Q: How does an antibody hold a surface where acidic side chains lie beside exposed backbone and hydrophobic patches? That is the problem posed by this nucleotidyltransferase domain-containing protein from Lachnospiraceae.

The target: MTSDEYFDAVKALLKQYDVKRAVLFGSRAKGTATPHSDFDIAVSGVEDIDGLRDAIYDIPSLFSTDIVDLDRPLSQNLREDIEQYGIQI

The starting Fv: VH: EVQLVESGGGVVQPGGSLRLSCAASGFNFEYFPMSWIRQAPGKGLEWVSGINHDGTTTYYRDSVKGRFTISRDNSRKTLYLQMNSLRAEDTAVYYCARGKRRRGIGSALDYWGQGTTVTVSS VL: DIVMTQTPLSLPVTPGEPASISCRSNQDLLNEDGNYLLEWYLQKPGQSPRLLIYKADWLASGVPDRFSGSGAGTDFTLRISRVEAEDVGVYYCMQSLELPLTFGQGTKVDIK

A model of the two together, with the target as the first chain:
């Protein structure tokens, strides 16, 4: 599974879980990612965020995605990274 | 739900051998690295060994290298630790744990089993 | 090997009050993605360790947001904004930048 195919699968799950806002951030948004870098995604308006995380973990791939909940308090570093480099998806 | 269940602990004499097993369920085991961590009575946590998702790469802390062998059987969703030439200082509770980052061996350990006790005593 | 040093080793707390634990490494924990590979775990009495924080300040799934992580480079802090009775146990930091993975000595948090 390529990184593009994996990311498309993640985006399909975001739609399935009716995510209201999703932002790609971290190294893939900054353009500093390696071919194997994680996907860092911030989300808001998600009723079942734990279900979303579980579904992403079930994707049969070596790529990993970390989900940040924008509806909960964020560290300053995470907030700044999302604000400065985030790409709405 | 993710579950990890260790077994195979027991009491053994110095120089003896034990084989620990860790049965995994509730996730795609074959896509995750796994680790063994131990905790001697009244002491802190100590990482022992790790194995990548398909078993092609392993790593051992120096004090167990050559004596312990980590392996996995992805078709059985089971992690193993073969422990040979056991010493008193190997006495500990042994935990298996799942690595959060799928590639490589080293990452945060997001799920842990309940542990199995190994006692090396004469 | 990367050495992890925790302070304090024992931390008596009063419920409702904030608490902080420090962890220091002997080398920078920054990875190529710009993340600090520092984790925090809690081991409650009689239980297995549980992941609280990863990447220095990312809250693990299901962990209450009274827990937070901070720090950079070689100096990291776990903070509990309002300690609850169920927060007692031993807290460990761990680095995941290099093998072997290495833990701090642990900080025993207990009610005064």
């Amino acid at each position: 599974m390529t990184s593009d195919e994996y990311f498309d699968a993640v985006k399909a799950l975001l739609k399935q879980y009716d995510v209201k806002r999703a932002v790609l951030f971290g190294s893939r948004a900054k353009g500093t990612a390696t071919p194997h870098s994680d996907f860092d995604i911030a989300v808001s308006g998600v009723e079942d965020i734990d279900g979303l995380r579980d579904a992403i973990y079930d994707i049969p791939s070596l790529f990993s995605t970390d989900i940040v909940d924008l509806d909960r308090p964020l560290s300053q570093n995470l907030r700044e990274d999302i604000e400065q480099y985030g790409i709405q998806i | 739900e993710v579950q990890l269940v260790e077994s195979g602990g027991g009491v053994v004499q110095p120089g003896g051998s034990l084989r620990l097993s860790c049965a995994a369920s509730g996730f795609n085991f074959e896509y995750f690295p796994m680790s063994w961590i131990r905790q001697a009575p009244g002491k802190g946590l100590e990482w022992v060994s790790g194995i990548n998702h398909d078993g092609t790469t392993t790593y051992y802390r120096d004090s167990v290298k050559g004596r312990f062998t980590i392996s996995r059987d992805n078709s059985r969703k089971t992690l193993y630790l073969q422990m040979n030439s056991l010493r008193a200082e190997d006495t500990a509770v042994y935990y298996c744990a799942r690595g959060k980052r799928r590639r490589g061996i080293g990452s945060a350990l997001d799920y842990w089993g309940q542990g199995t006790t190994v006692t090396v005593s004469s | 090997d990367i050495v992890m040093t925790q302070t304090p080793l024992s931390l008596p707390v009063t419920p409702g009050e904030p608490a902080s634990i420090s962890c220091r490494s002997n080398q920078d924990l920054l990875n190529e993605d710009g993340n600090y590979l520092l984790e925090w775990y809690l081991q409650k009495p009689g239980q297995s360790p549980r992941l609280l924080i990863y990447k220095a300040d990312w809250l693990a799934s299901g962990v209450p947001d009274r827990f937070s992580g901070s720090g950079a480079g070689t100096d990291f802090t776990l903070r509990i904004s309002r300690v609850e009775a169920e927060d007692v146990g031993v807290y460990y930091c761990m680095q995941s930048l290099e093998l072997p993975l290495t833990f701090g000595q642990g900080t025993k948090v207990d009610i005064k």

A: It has to replace the water it displaces from polar groups while covering nonpolar ones. The structures and binding outcomes here are computational predictions, not experimental measurements. Numbering runs sequentially along each chain, and each variant is built on and compared with the incumbent, the best design so far.

Q: What do heavy-chain R102N and R103H do in CDR-H3?

A: The variant scores below the incumbent. R102 hydrogen-bonds to the backbone of target Y57, I59 and S61, whereas the shorter asparagine bonds to target H36 and L62. Position 103 moves from target H36 to D38. Lost reach may matter, but neither mutation is isolated.

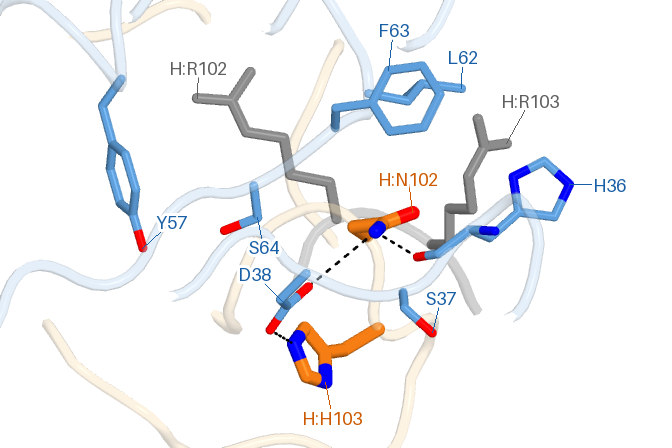
Heavy-chain R102N and R103H, old side chains gray and new ones orange, with target H36, D38, Y57 and L62 in blue. Only one of the repeated predictions is pictured each time, with dashes for its possible hydrogen bonds; only those that persist from model to model count as bonds in the text.

Q: And light-chain D57P with S61N, in CDR-L2?

A: This pair is predicted to bind worse. Proline cannot keep the aspartate's hydrogen bond to target S75. Position 61 trades its bond to target D50 for one to D54 and rests against D50 and R53, apparently without compensating.

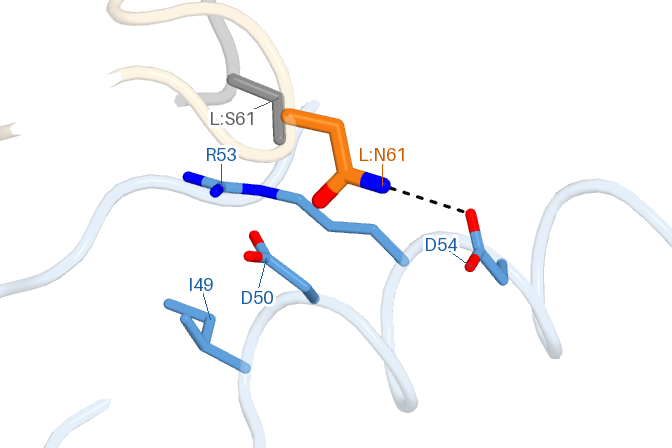
Light-chain S61N with target D50, R53 and D54.

Q: What about heavy-chain R103Y with light-chain E32N?

A: It is inferior by the score. Tyrosine still lies against target H36 but lacks arginine's hydrogen bond there and its contact with target L62. In CDR-L1, position 32 lets go of target T34. Either loss could be responsible.

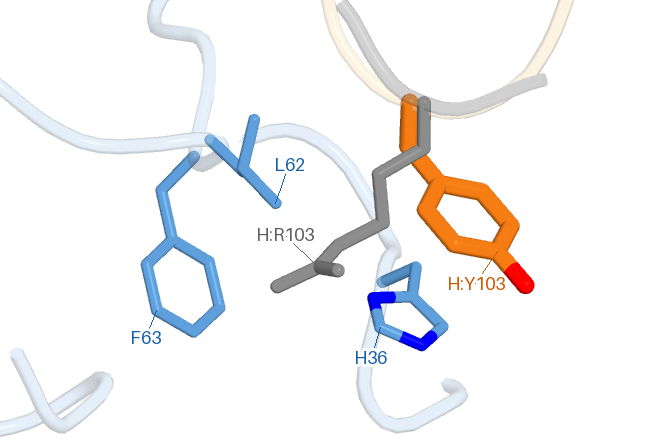
Heavy-chain R103Y with target H36, L62 and F63.

Q: How does light-chain W58N fare?

A: It scores below the incumbent. The CDR-L2 tryptophan covers target F25, D40, D66, V68 and L78, while asparagine only grazes the last two. A small neutral side chain probably leaves this part-hydrophobic, part-acidic surface unfilled.

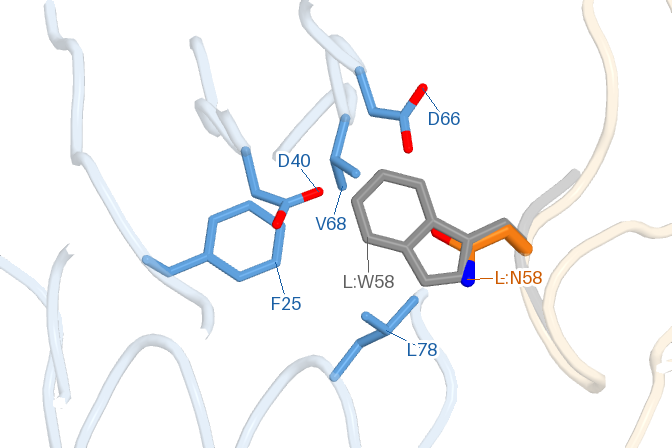
Light-chain W58N with target F25, D40, D66, V68 and L78.

Q: Suppose heavy-chain Y31D is combined with R102N?

A: Predicted binding is far worse. In the incumbent, Y31 of CDR-H1 leans on target P60 and S61, and R102 bonds to the same loop's backbone. The variant cannot be placed reliably on the target, so its contacts offer no explanation.

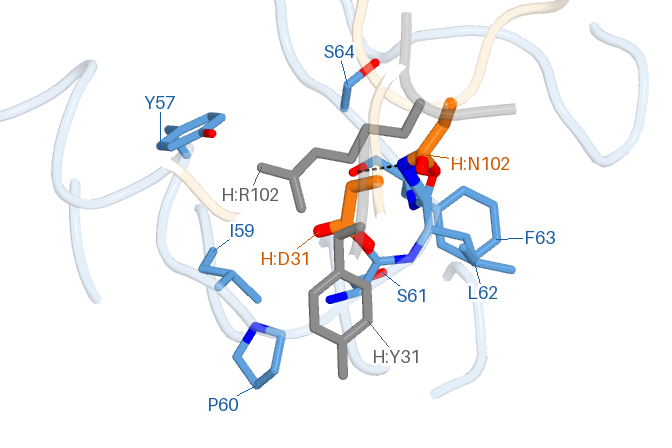
Heavy-chain R102N and Y31D with target Y57, I59, P60 and S61.

Q: What does heavy-chain R103V do alone?

A: It scores about level with the incumbent, which stays. Valine keeps contact with target H36 without a hydrogen bond, suggesting that this bond and the positive charge are dispensable.

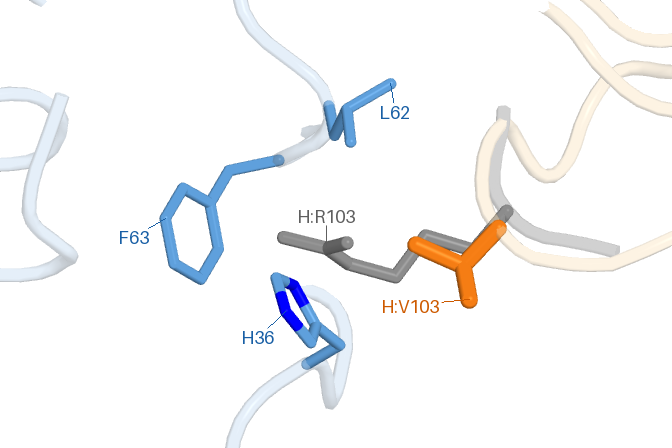
Heavy-chain R103V with target H36, L62 and F63.

Q: And heavy-chain R102K?

A: This variant scores above the incumbent and replaces it. Lysine keeps the backbone bonds to target Y57, I59 and S61 and the contact with L62. It adds packing against target Y57 and a backbone hydrogen bond with S64, although heavy-chain R103 loses its bond to target H36. The compact ammonium group may suit the cluster of carbonyl oxygens better than a broad guanidinium.

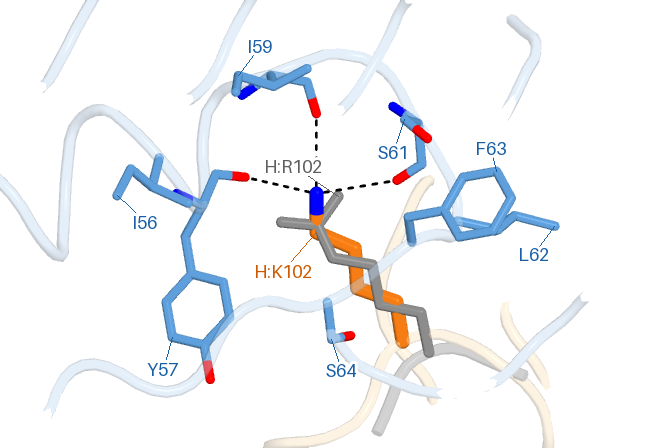
Heavy-chain R102K with target Y57, I59, S61, L62 and S64.

Q: With K102 carried forward, what comes of heavy-chain K100Y and light-chain D33S?

A: They are far inferior by the score. Tyrosine hydrogen-bonds to target Y57 and D66 but cannot reproduce lysine's salt bridge with D66. Serine loses the aspartate's bonds to target S27 and S37. The missing positive charge is a plausible cause, though the two mutations cannot be separated.

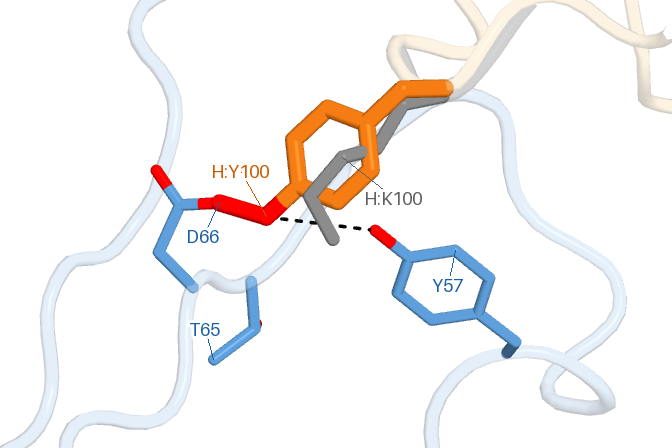
Heavy-chain K100Y with target Y57, T65 and D66.

Q: How about heavy-chain F27S and F32L in CDR-H1?

A: Together they are predicted to bind worse. Position 27 still only brushes target D58, and leucine meets target Y57 as phenylalanine does. Hydrogen bonding to Y57 shifts from heavy-chain K100 to G99, but the contacts give no clear reason for the decline.

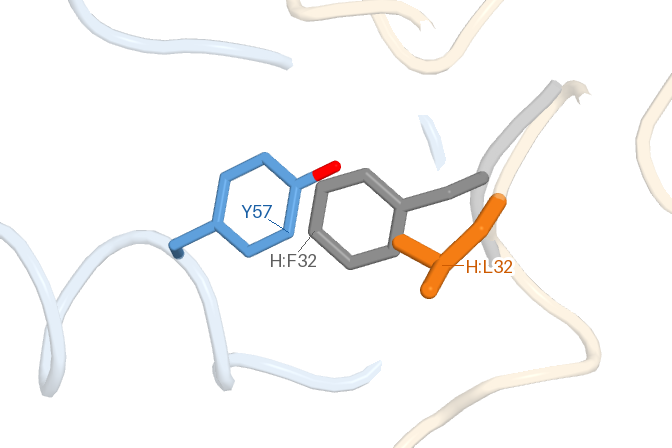
Heavy-chain F32L with target Y57.

Q: What happens with heavy-chain Y31V and K102W?

A: The variant scores far below the incumbent. Valine gives up target P60 and S61, and tryptophan keeps only the contact with target L62. A bulky neutral ring presumably cannot serve several backbone oxygens as lysine does, though Y31V may share the blame.

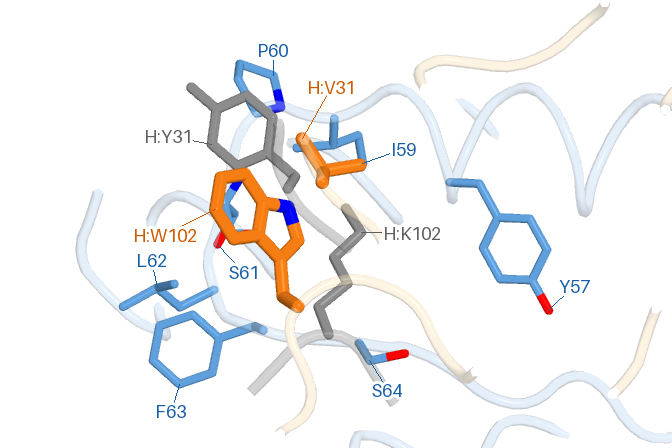
Heavy-chain K102W and Y31V with target Y57, P60, S61 and L62.

Q: And heavy-chain R101K?

A: By the score, it is inferior. Arginine forms a salt bridge with target D38 and bonds to the backbone of H36. Lysine instead turns toward the backbone of target Y57, I59 and S61, and heavy-chain K102 loses hold of Y57. The two lysines seem to compete for one site.

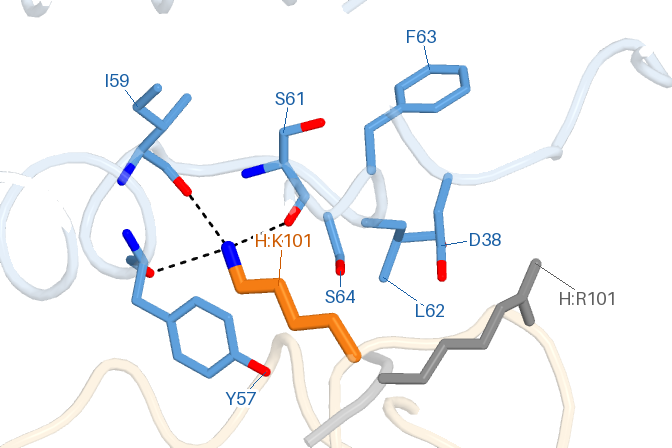
Heavy-chain R101K with target D38, Y57, I59 and S61.

Q: What of heavy-chain F32V with light-chain D33H?

A: Predicted binding is about unchanged, and the incumbent stays. Valine still meets target Y57, while histidine drops the bonds to target S27 and S37 and merely skims S37. Heavy-chain R98 and G99 take over bonding to target Y57 from K100, and heavy-chain N28 gains a backbone bond with target D58, which may offset the losses.

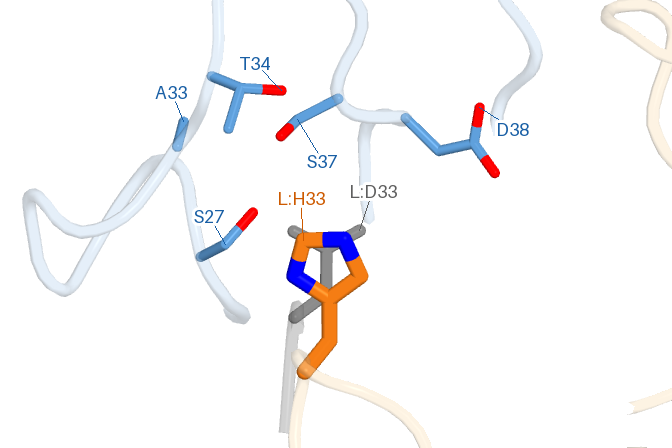
Light-chain D33H with target S27, T34 and S37.

Q: How does heavy-chain R101N compare?

A: It scores below the incumbent. Asparagine makes only glancing contact with target D38 and S64, and probably lacks both the length and the charge to replace arginine's salt bridge.

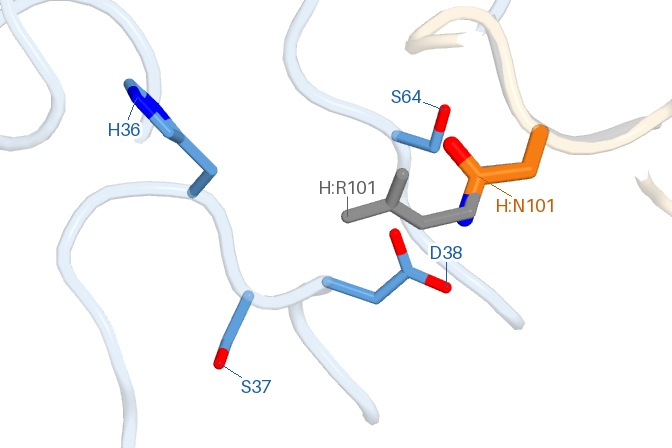
Heavy-chain R101N with target H36, D38 and S64.

Q: And heavy-chain F32M with light-chain D57F?

A: That combination is predicted to bind worse. Methionine preserves the contact with target Y57, but phenylalanine cannot make the aspartate's hydrogen bond to target S75. This echoes the D57P variant, though both carry a second mutation.

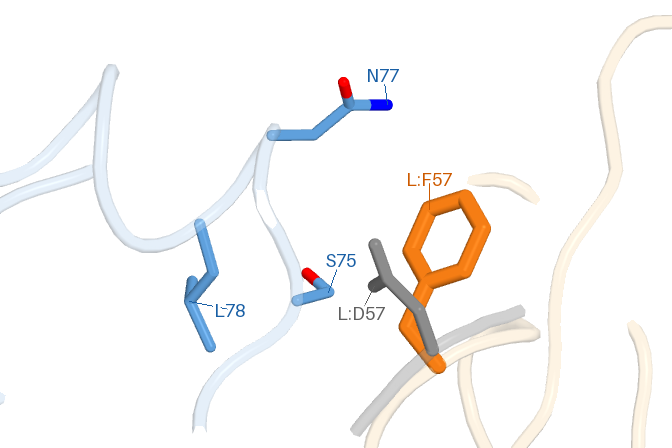
Light-chain D57F with target S75, N77 and L78.

Q: What does heavy-chain R101S give?

A: An inferior design by the score. Serine hardly reaches target D38 and S64, and arginine's salt bridge and bond to the target H36 backbone are gone. As with asparagine, a short polar group appears insufficient.

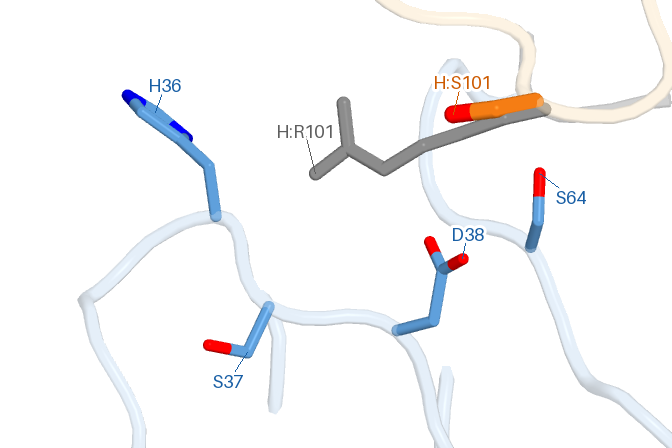
Heavy-chain R101S with target H36, D38 and S64.

Q: What about heavy-chain R101E with light-chain D57M?

A: The pair scores far below the incumbent. Glutamate puts a negative charge beside target D38, likely turning attraction into repulsion, and methionine loses target S75. The salt bridge from heavy-chain K100 to target D66 also disappears. Each mutation's share is unknown.

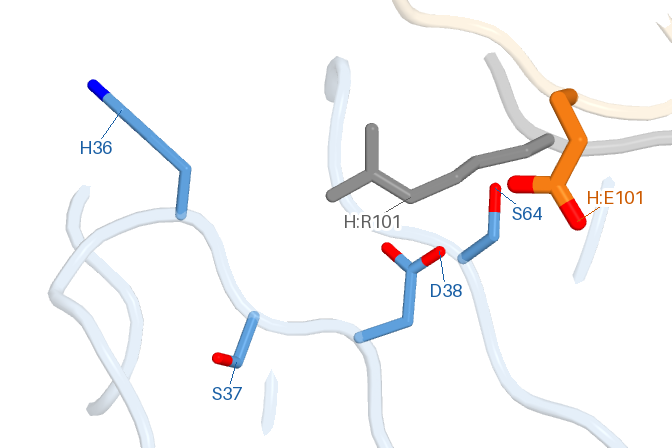
Heavy-chain R101E with target H36, D38 and S64.

Q: And light-chain W58R with L59Q?

A: This variant is predicted to bind better and becomes the incumbent. Arginine gives up target V68 and L78 but stays against F25 and forms salt bridges with D40 and D66. Glutamine hydrogen-bonds to target R72, where leucine has no lasting contact. Light-chain K55 loses its bridge to target D40, and light-chain Y54 its bond to target D66. Unlike asparagine at 58, arginine offers both length and charge, which may suit this mixed surface, but the gain belongs to the pair.

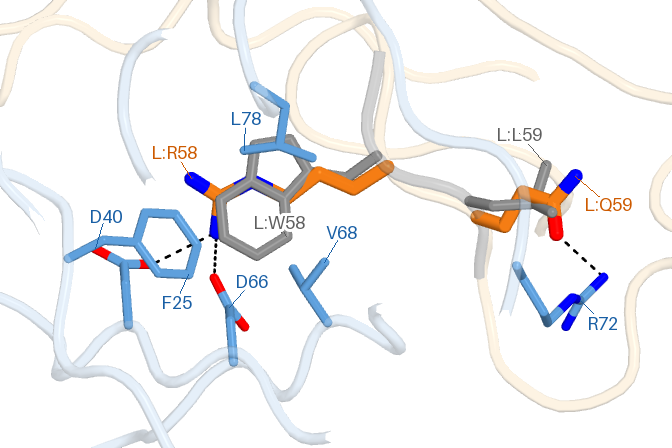
Light-chain W58R and L59Q with target F25, D40, D66 and R72.

Q: Which design is best overall?

A: The one carrying heavy-chain R102K and light-chain W58R and L59Q, which scores far above the start.

Its sequence: VH: EVQLVESGGGVVQPGGSLRLSCAASGFNFEYFPMSWIRQAPGKGLEWVSGINHDGTTTYYRDSVKGRFTISRDNSRKTLYLQMNSLRAEDTAVYYCARGKRKRGIGSALDYWGQGTTVTVSS VL: DIVMTQTPLSLPVTPGEPASISCRSNQDLLNEDGNYLLEWYLQKPGQSPRLLIYKADRQASGVPDRFSGSGAGTDFTLRISRVEAEDVGVYYCMQSLELPLTFGQGTKVDIK

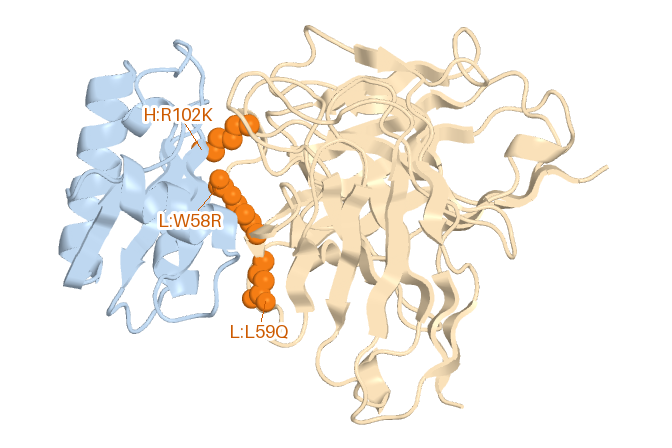
The final complex, with the target pale blue, the binder pale orange and the side chains that differ from the start as orange spheres.

Q: So what does this target want from a binder?

A: The predictions favor precisely placed positive charges: lysine at heavy-chain 102 for the backbone of target Y57, I59 and S61, and arginine at heavy-chain 101 for target D38. The two are not interchangeable. They also favor light-chain R58, facing target F25, D40 and D66, together with Q59 beside target R72.

On evidence from paired mutations only, they favor keeping heavy-chain Y31 against target P60, heavy-chain K100 by target Y57, and light-chain D57 bonded to target S75. Heavy-chain 103 tolerates valine, and heavy-chain F32V is tolerated with light-chain D33H. The predictions argue against short or acidic residues at heavy-chain 101, a small neutral one at light-chain 58 and, less directly, an uncharged one at heavy-chain 102.